The target is the endoribonuclease MazF from Staphylococcus aureus.

Target sequence: MIRRGDVYLADLSPVQGSEQGGVRPVVIIQNDTGNKYSPTVIVAAITGRINKAKIPTHVEIEKKKYKLDKDSVILLEQIRTLDKKRLKEKLTYLSDDKMKEVDNALMISLGLNAVAHQKN

Starting nanobody, numbered sequentially along the chain: EVQLVESGGGLVQPGGSLTLSCAASGFISDTDLIAWYRQAPGKKRELVAAIIKKGTISYMDSVKGRFTISRDNAKNSVYLQMNSLRAEDTAVYYCARQSPWEDEPDSWGQGTLVTVSS

Backbone model:
Amino acid sequence: MIRRGDVYLADLSPVQGSEQGGVRPVVIIQNDTGNKYSPTVIVAAITGRINKAKIPTHVEIEKKKYKLDKDSVILLEQIRTLDKKRLKEKLTYLSDDKMKEVDNALMISLGLNAVAHQKN
Amino acid sequence: EVQLVESGGGLVQPGGSLTLSCAASGFISDTDLIAWYRQAPGKKRELVAAIIKKGTISYMDSVKGRFTISRDNAKNSVYLQMNSLRAEDTAVYYCARQSPWEDEPDSWGQGTLVTVSS
């Protein structure tokens, strides 16, 4: 069962001639009704490249808490729809608190509630 | 600190077979990818197949059913069995190690040339 907050290795390679790089970690951000019934999932990319510049669409994940090889960053500005067959191996899942951070970053990335933040 | 050495390339006729080997030395974690890439002249390097210790396997669509990636953990080696070879499979084949949390491989072998020609 695929659930929101799961972290998977996903095959991002298209057919011959791909420029994308291959098997990468992603986090499931699609709601669980979609995860159960849709042939596709919505994901955000994860990278181990910790950037010195902090932007509000990035959410850090600590390697020790999630048994990962590296401290990593979820990139909520890099959202993709994938066929479920591209999900290859479940690596871990994120806590509810981390997913609240993800939710906030996702809203910023998608421009939701941005006007409300401008008001005094 | 990880060294990768490919072998097994050569000249083969269309429809033929080759087995490529990648001998790894150094530490490779349970979630590290060992992957075969290939690069034809004038083209970008492309992923062919990938494997981890648990056996997760990815293949590019054009090689599915023809190529098989496998791993011998005791020998720290990865193999690419290439069957039903075609002219378009001609390329330099590279073994690479990549942490799945990195955008690119961090270690590359020297490459082994596969030529498919009559």

All structures and binding changes described here are computed predictions rather than laboratory observations.

Problem: Does T56F, in the binder's CDR2, reduce its predicted affinity for MazF?

Solution: Yes, it reduces it, so the starting design remains the incumbent, the best design so far. A small polar side chain becomes a bulky aromatic one. Neither design can be placed reliably on the target, so no contact explains the loss.

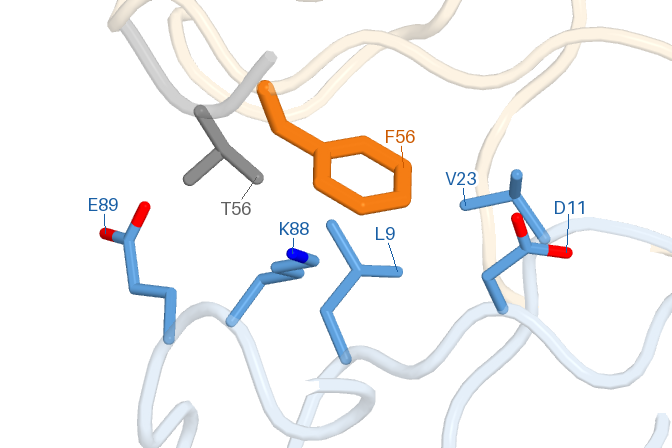
T56F with target Val23, Lys88 and Glu89, showing the old side chain in gray, the new one in orange and target residues in blue. Only one of the repeated predictions is pictured each time, with dashes for its possible hydrogen bonds; the text counts only contacts that most of the models share.

Problem: Is the T56I mutant a predicted improvement or a regression?

Solution: Neither; it performs on par with the incumbent and is not kept. Ile56 does find a defined position, against target Val23, Lys88 and Glu89. Its hydrocarbon suits valine and the carbon stems of the two charged residues, but plausible contacts alone do not guarantee a gain.

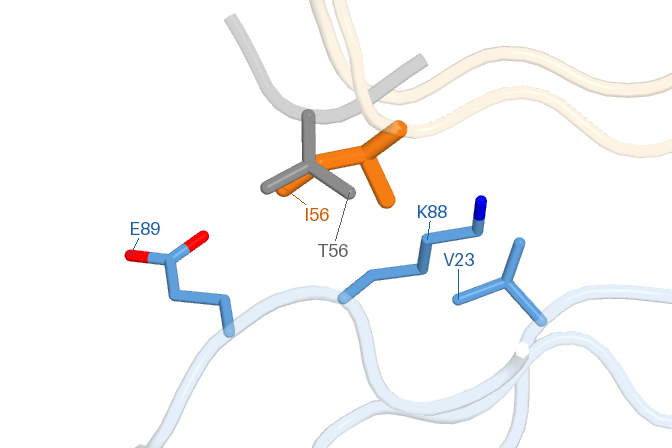
T56I with target Val23, Lys88 and Glu89.

Problem: Is D103Q, in CDR3, expected to make the binder stick better?

Solution: No, predicted binding gets worse. Glutamine removes a negative charge and lengthens the side chain, but the modelled complex is too uncertain to show which matters.

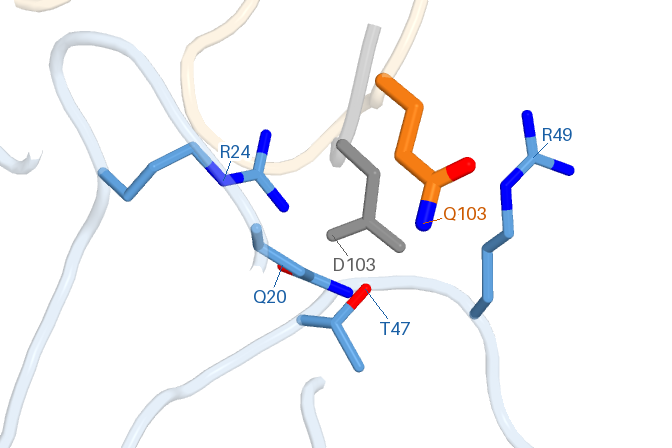
D103Q with target Gln20, Arg24, Thr47 and Arg49.

Problem: Briefly, what does K54D in CDR2 do to modelled binding?

Solution: It impairs it. The edit swaps a long, positive side chain for a short, negative one. An acid may be unwelcome here, though there is no dependable placement to confirm that.

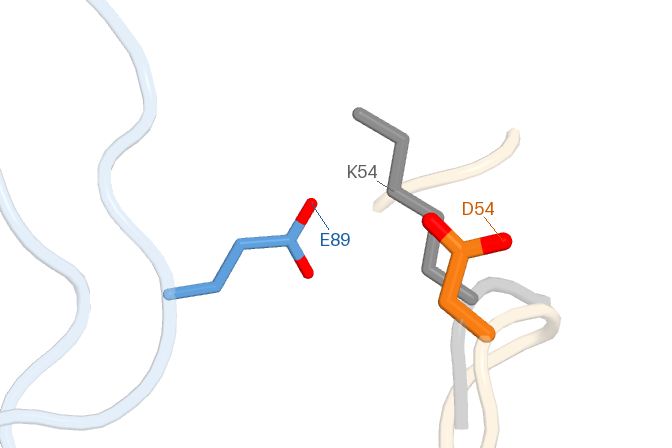
K54D with target Glu89.

Problem: What consequence does Q98D in CDR3 have for binding?

Solution: Predicted binding becomes weaker. A neutral amide gives way to a shorter acid, and with the binder's position unresolved, the effects of reach and charge cannot be separated.

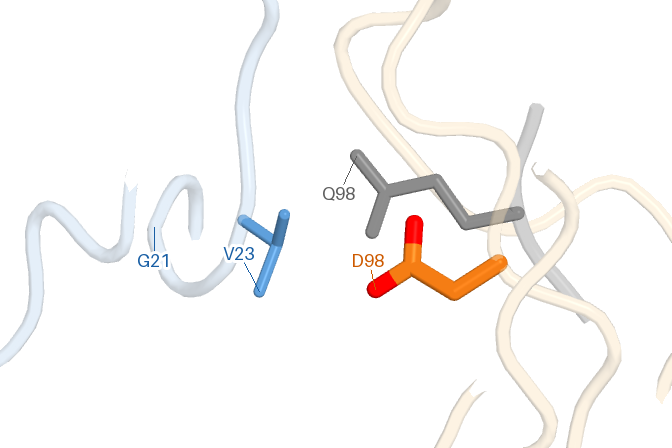
Q98D with target Gly21 and Val23.

Problem: Does D103S reduce the binder's computed affinity?

Solution: Yes, it does, again without a trustworthy view of the interface. Both serine and glutamine fall short of the binder's Asp103, suggesting that polarity alone is not enough at this CDR3 position.

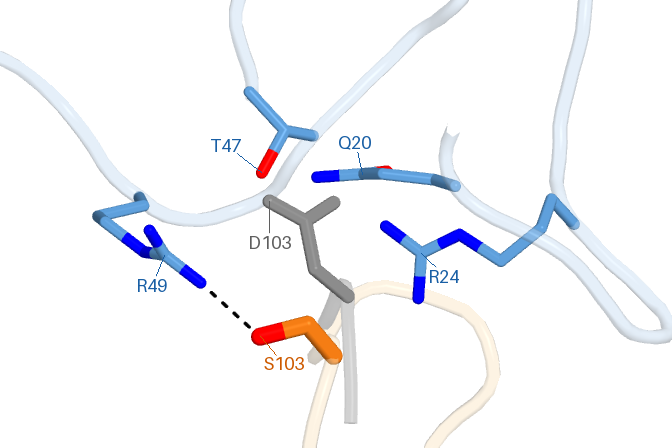
D103S with target Gln20, Arg24, Thr47 and Arg49.

Problem: Is P100E, in CDR3, an improvement or a regression over the incumbent?

Solution: A predicted regression. Glutamate adds charge and removes the proline ring that restrains the backbone. A looser loop could be responsible, but there are no reliable contacts to consult.

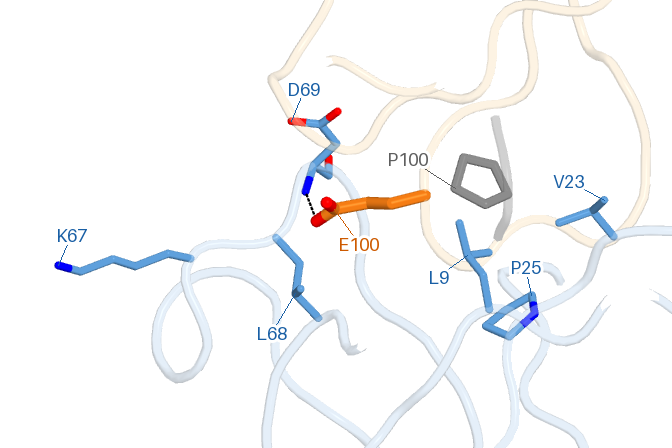
P100E with target Leu9, Val23, Pro25 and Asp69.

Problem: Does Y59H, in CDR2, help the binder hold on to MazF?

Solution: No, modelled binding stays roughly where it was, and Tyr59 is retained. Histidine offers a smaller, more polar ring, and how the binder sits remains unclear.

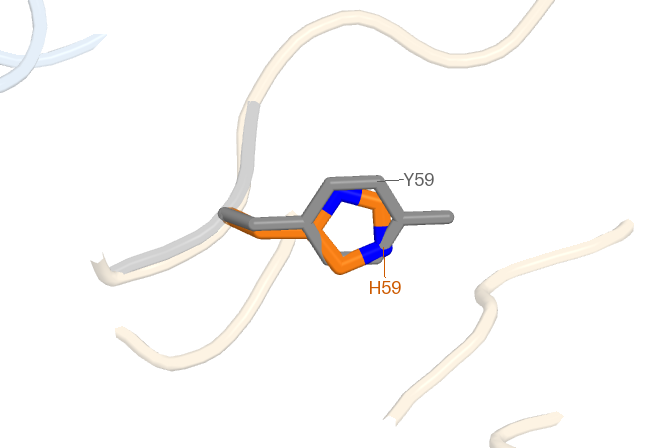
Y59H, with the old binder laid onto the new pose and no target residue near enough to draw.

Problem: In short, how does T31V in CDR1 affect binding?

Solution: It has essentially no predicted effect, so Thr31 stays. Valine keeps threonine's branched shape while replacing its hydroxyl with a methyl group. That does not settle the binder into a clear orientation.

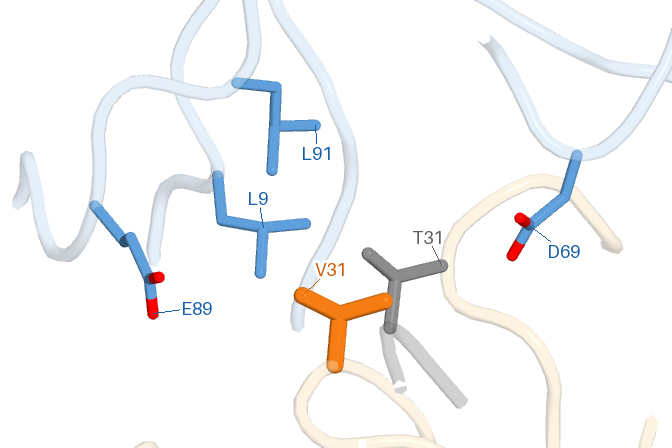
T31V with target Leu9, Asp69, Glu89 and Leu91.

Problem: What happens to binding with W101F in CDR3?

Solution: Predicted binding becomes stronger, and this mutant is the new incumbent. The tryptophan version had no reliable placement, whereas Phe101 nestles among target Pro25, Ile46, Leu68, Ser72 and Leu91. Its backbone also hydrogen-bonds to the backbone of target Gly48. This largely hydrophobic patch probably accommodates a compact phenyl ring more easily than the larger indole.

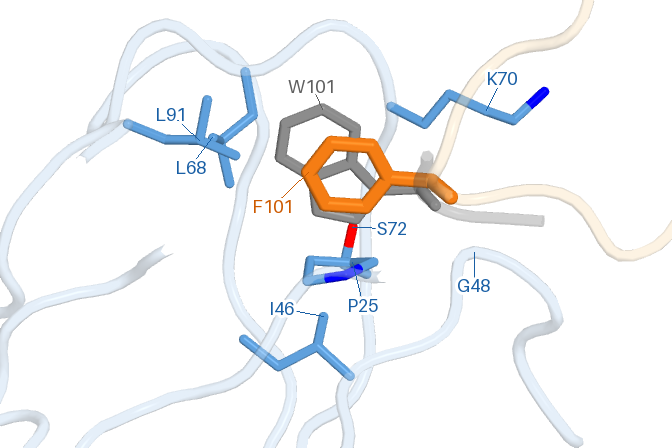
W101F with target Pro25, Ile46, Gly48, Leu68, Ser72 and Leu91.

Problem: Does P100L reduce the affinity of this incumbent?

Solution: Yes, predicted affinity falls sharply. The binder's Pro100 rests against target Leu9 and makes a backbone hydrogen bond to target Arg24. With leucine, the complex loses its well-defined arrangement. Leucine is hydrophobic too, so proline's contribution is probably its shape and rigidity, which may position the neighboring Phe101.

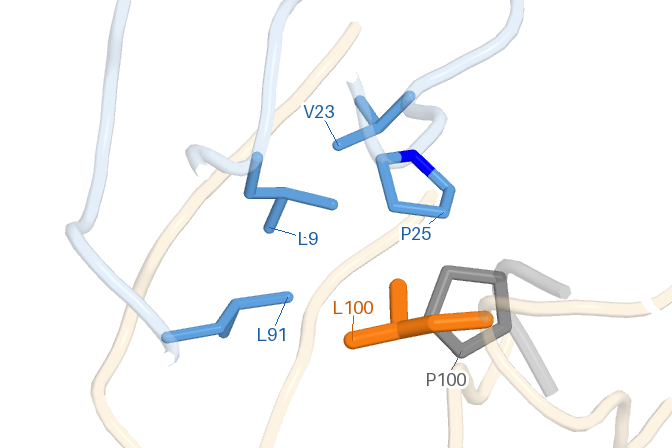
P100L with target Leu9, Val23, Pro25 and Leu91.

Problem: Is the D103Y mutant a step forward or back in predicted binding?

Solution: Neither; it is about level, and Asp103 stays. The aspartate forms salt bridges with target Arg24 and Arg49 and lies against the latter. Tyrosine gives up the bridges but packs against both arginines and target Thr47.

Elsewhere, binder Lys44 gains packing and a hydrogen bond with target Ser18, binder Glu46 meets target Gln20, and binder Thr56 leaves target Lys88. The broad ring and these new contacts may compensate for the lost charge in a way that glutamine and serine, tried on the starting design, could not.

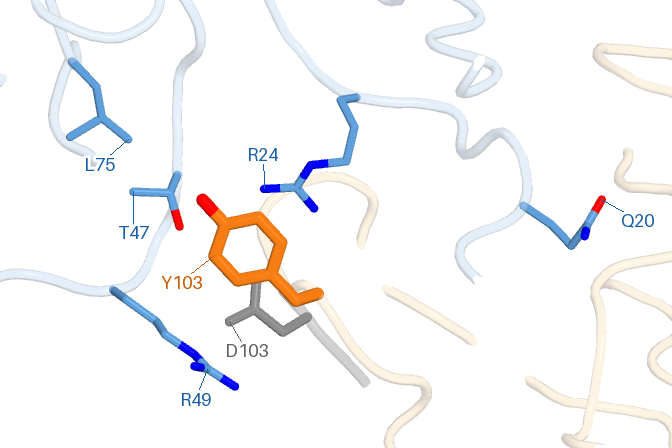
D103Y with target Arg24, Thr47 and Arg49.

Problem: Does P100M make the binder stick better?

Solution: No, it makes modelled binding far worse. Proline's contacts with target Leu9 and Arg24 give way to an uncertain placement. Flexible methionine joins leucine and glutamate as a poor substitute, strengthening the inference that this loop depends on proline's constraint.

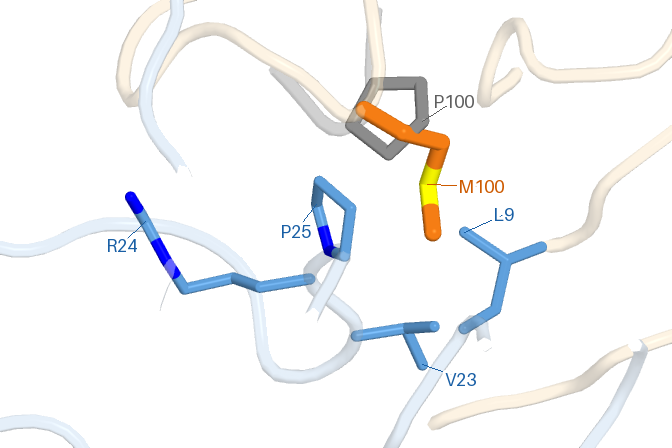
P100M with target Leu9, Val23, Arg24 and Pro25.

Problem: Briefly, what does Q98E do to binding?

Solution: The model predicts little change, and the edit is dropped. Binder Gln98 only grazes target Gln20, while Glu98 hydrogen-bonds to it. Binder Ser99 and Glu102 also gain contacts with target Lys70 and Gly48, respectively. The cost of drawing a charge out of water may offset these additions. Since glutamate is tolerated, aspartate's earlier loss may reflect its shorter reach, although the incumbent was different then.

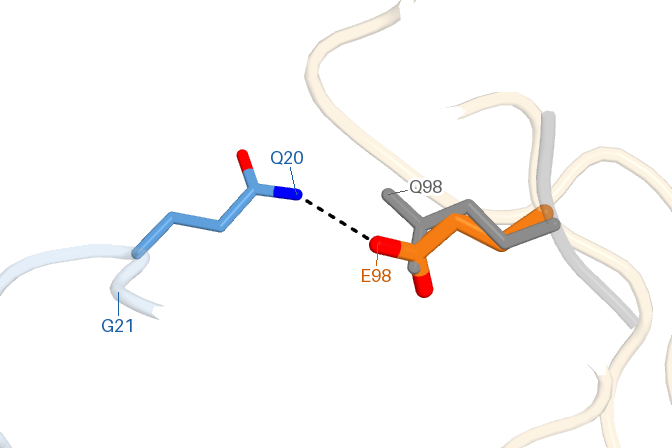
Q98E with target Gln20 and Gly21.

Problem: What consequence does T56V have for binding?

Solution: Computed binding becomes stronger, and T56V joins W101F in the incumbent. Thr56 leans on target Lys88, yet Val56 holds no consistent contact with MazF. The gains appear elsewhere: binder Tyr37 meets target Gln20, binder Ile52 meets target Glu89, and binder Ile57 meets target Val23. Meanwhile, binder Pro100 loses its hydrogen bond to target Arg24.

Valine's own contacts do not explain the result, so it may act by shifting how the binder sits. Small size could matter as well as nonpolar character, since on the starting design isoleucine was neutral and phenylalanine harmful.

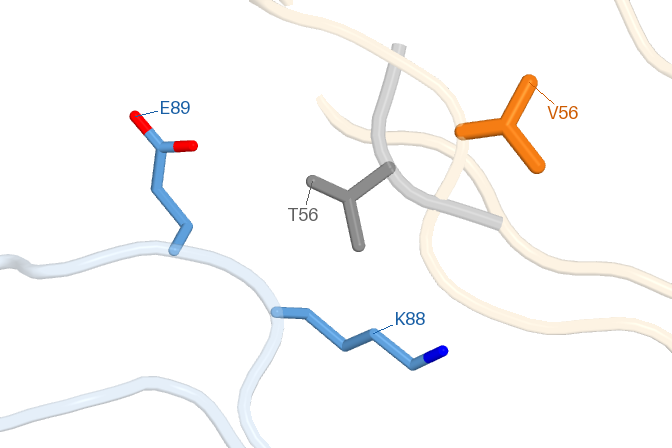
T56V with target Lys88 and Glu89.

Problem: Does I52T, in CDR2, reduce the binder's predicted affinity?

Solution: No, it raises it greatly, and the edit is carried forward. Ile52 presses against target Leu9 and Glu89, whereas the smaller Thr52 merely brushes Leu9. Binder Val56 now settles against target Val23 and Lys88, which binder Ile57 no longer touches. Binder Ser58 gains a hydrogen bond to target Ser13, and binder Tyr37 parts from target Gln20.

Removing hydrophobic bulk beside the target's charged Glu89 plausibly lets CDR2 seat more comfortably. A residue can touch the target less while the design as a whole improves.

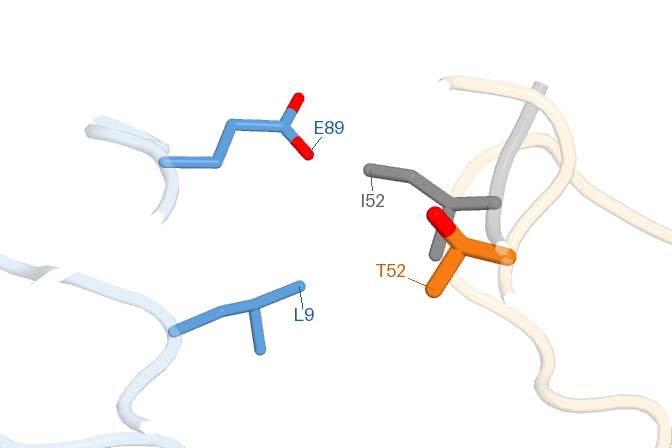
I52T with target Leu9 and Glu89.

The best design overall is I52T+T56V+W101F, predicted to bind far better than the start and with a confidently modelled interface.

Final sequence: EVQLVESGGGLVQPGGSLTLSCAASGFISDTDLIAWYRQAPGKKRELVAAITKKGVISYMDSVKGRFTISRDNAKNSVYLQMNSLRAEDTAVYYCARQSPFEDEPDSWGQGTLVTVSS

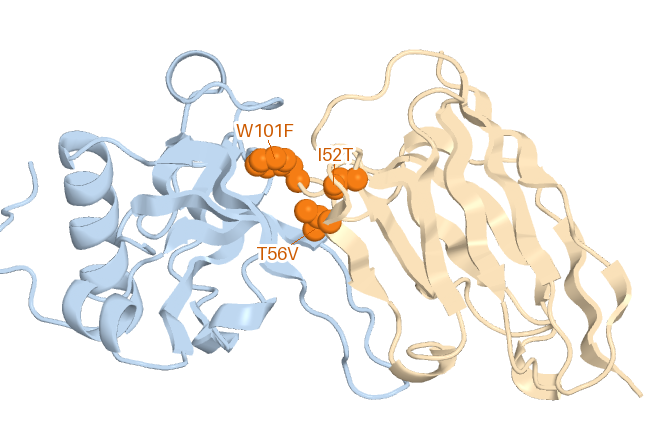
The whole final complex, with MazF in pale blue, the binder in pale orange and the side chains changed by I52T+T56V+W101F as orange spheres.

Against MazF, the predictions favor a CDR3 that places phenylalanine, rather than tryptophan, at position 101, among target Pro25, Ile46, Lys70, Ser72 and Leu91. They favor a rigid Pro100 beside it, against target Leu9. Two acids follow: binder Glu102 pairs with target Lys70, and binder Asp103 with target Arg24 and Arg49, although tyrosine serves about equally at 103.

In CDR2, they favor compact side chains: a polar Thr52, and a nonpolar Val56 against target Val23 and Lys88. Binder Lys54 forms a salt bridge with target Glu89, which probably explains why an acid fares poorly there. Binder hydroxyl residues add hydrogen bonds, Ser58 to target Asp11 and Ser13, and Ser29 and Thr31 to target Asp69, though no mutant shows these to be essential. Binder Asp32 also lies near that Asp69, a possible repulsion left untested.

The predictions argue most strongly against replacing the binder's Pro100. They also disfavor aspartate at 54 or 98, phenylalanine at 56, and glutamine or serine at 103.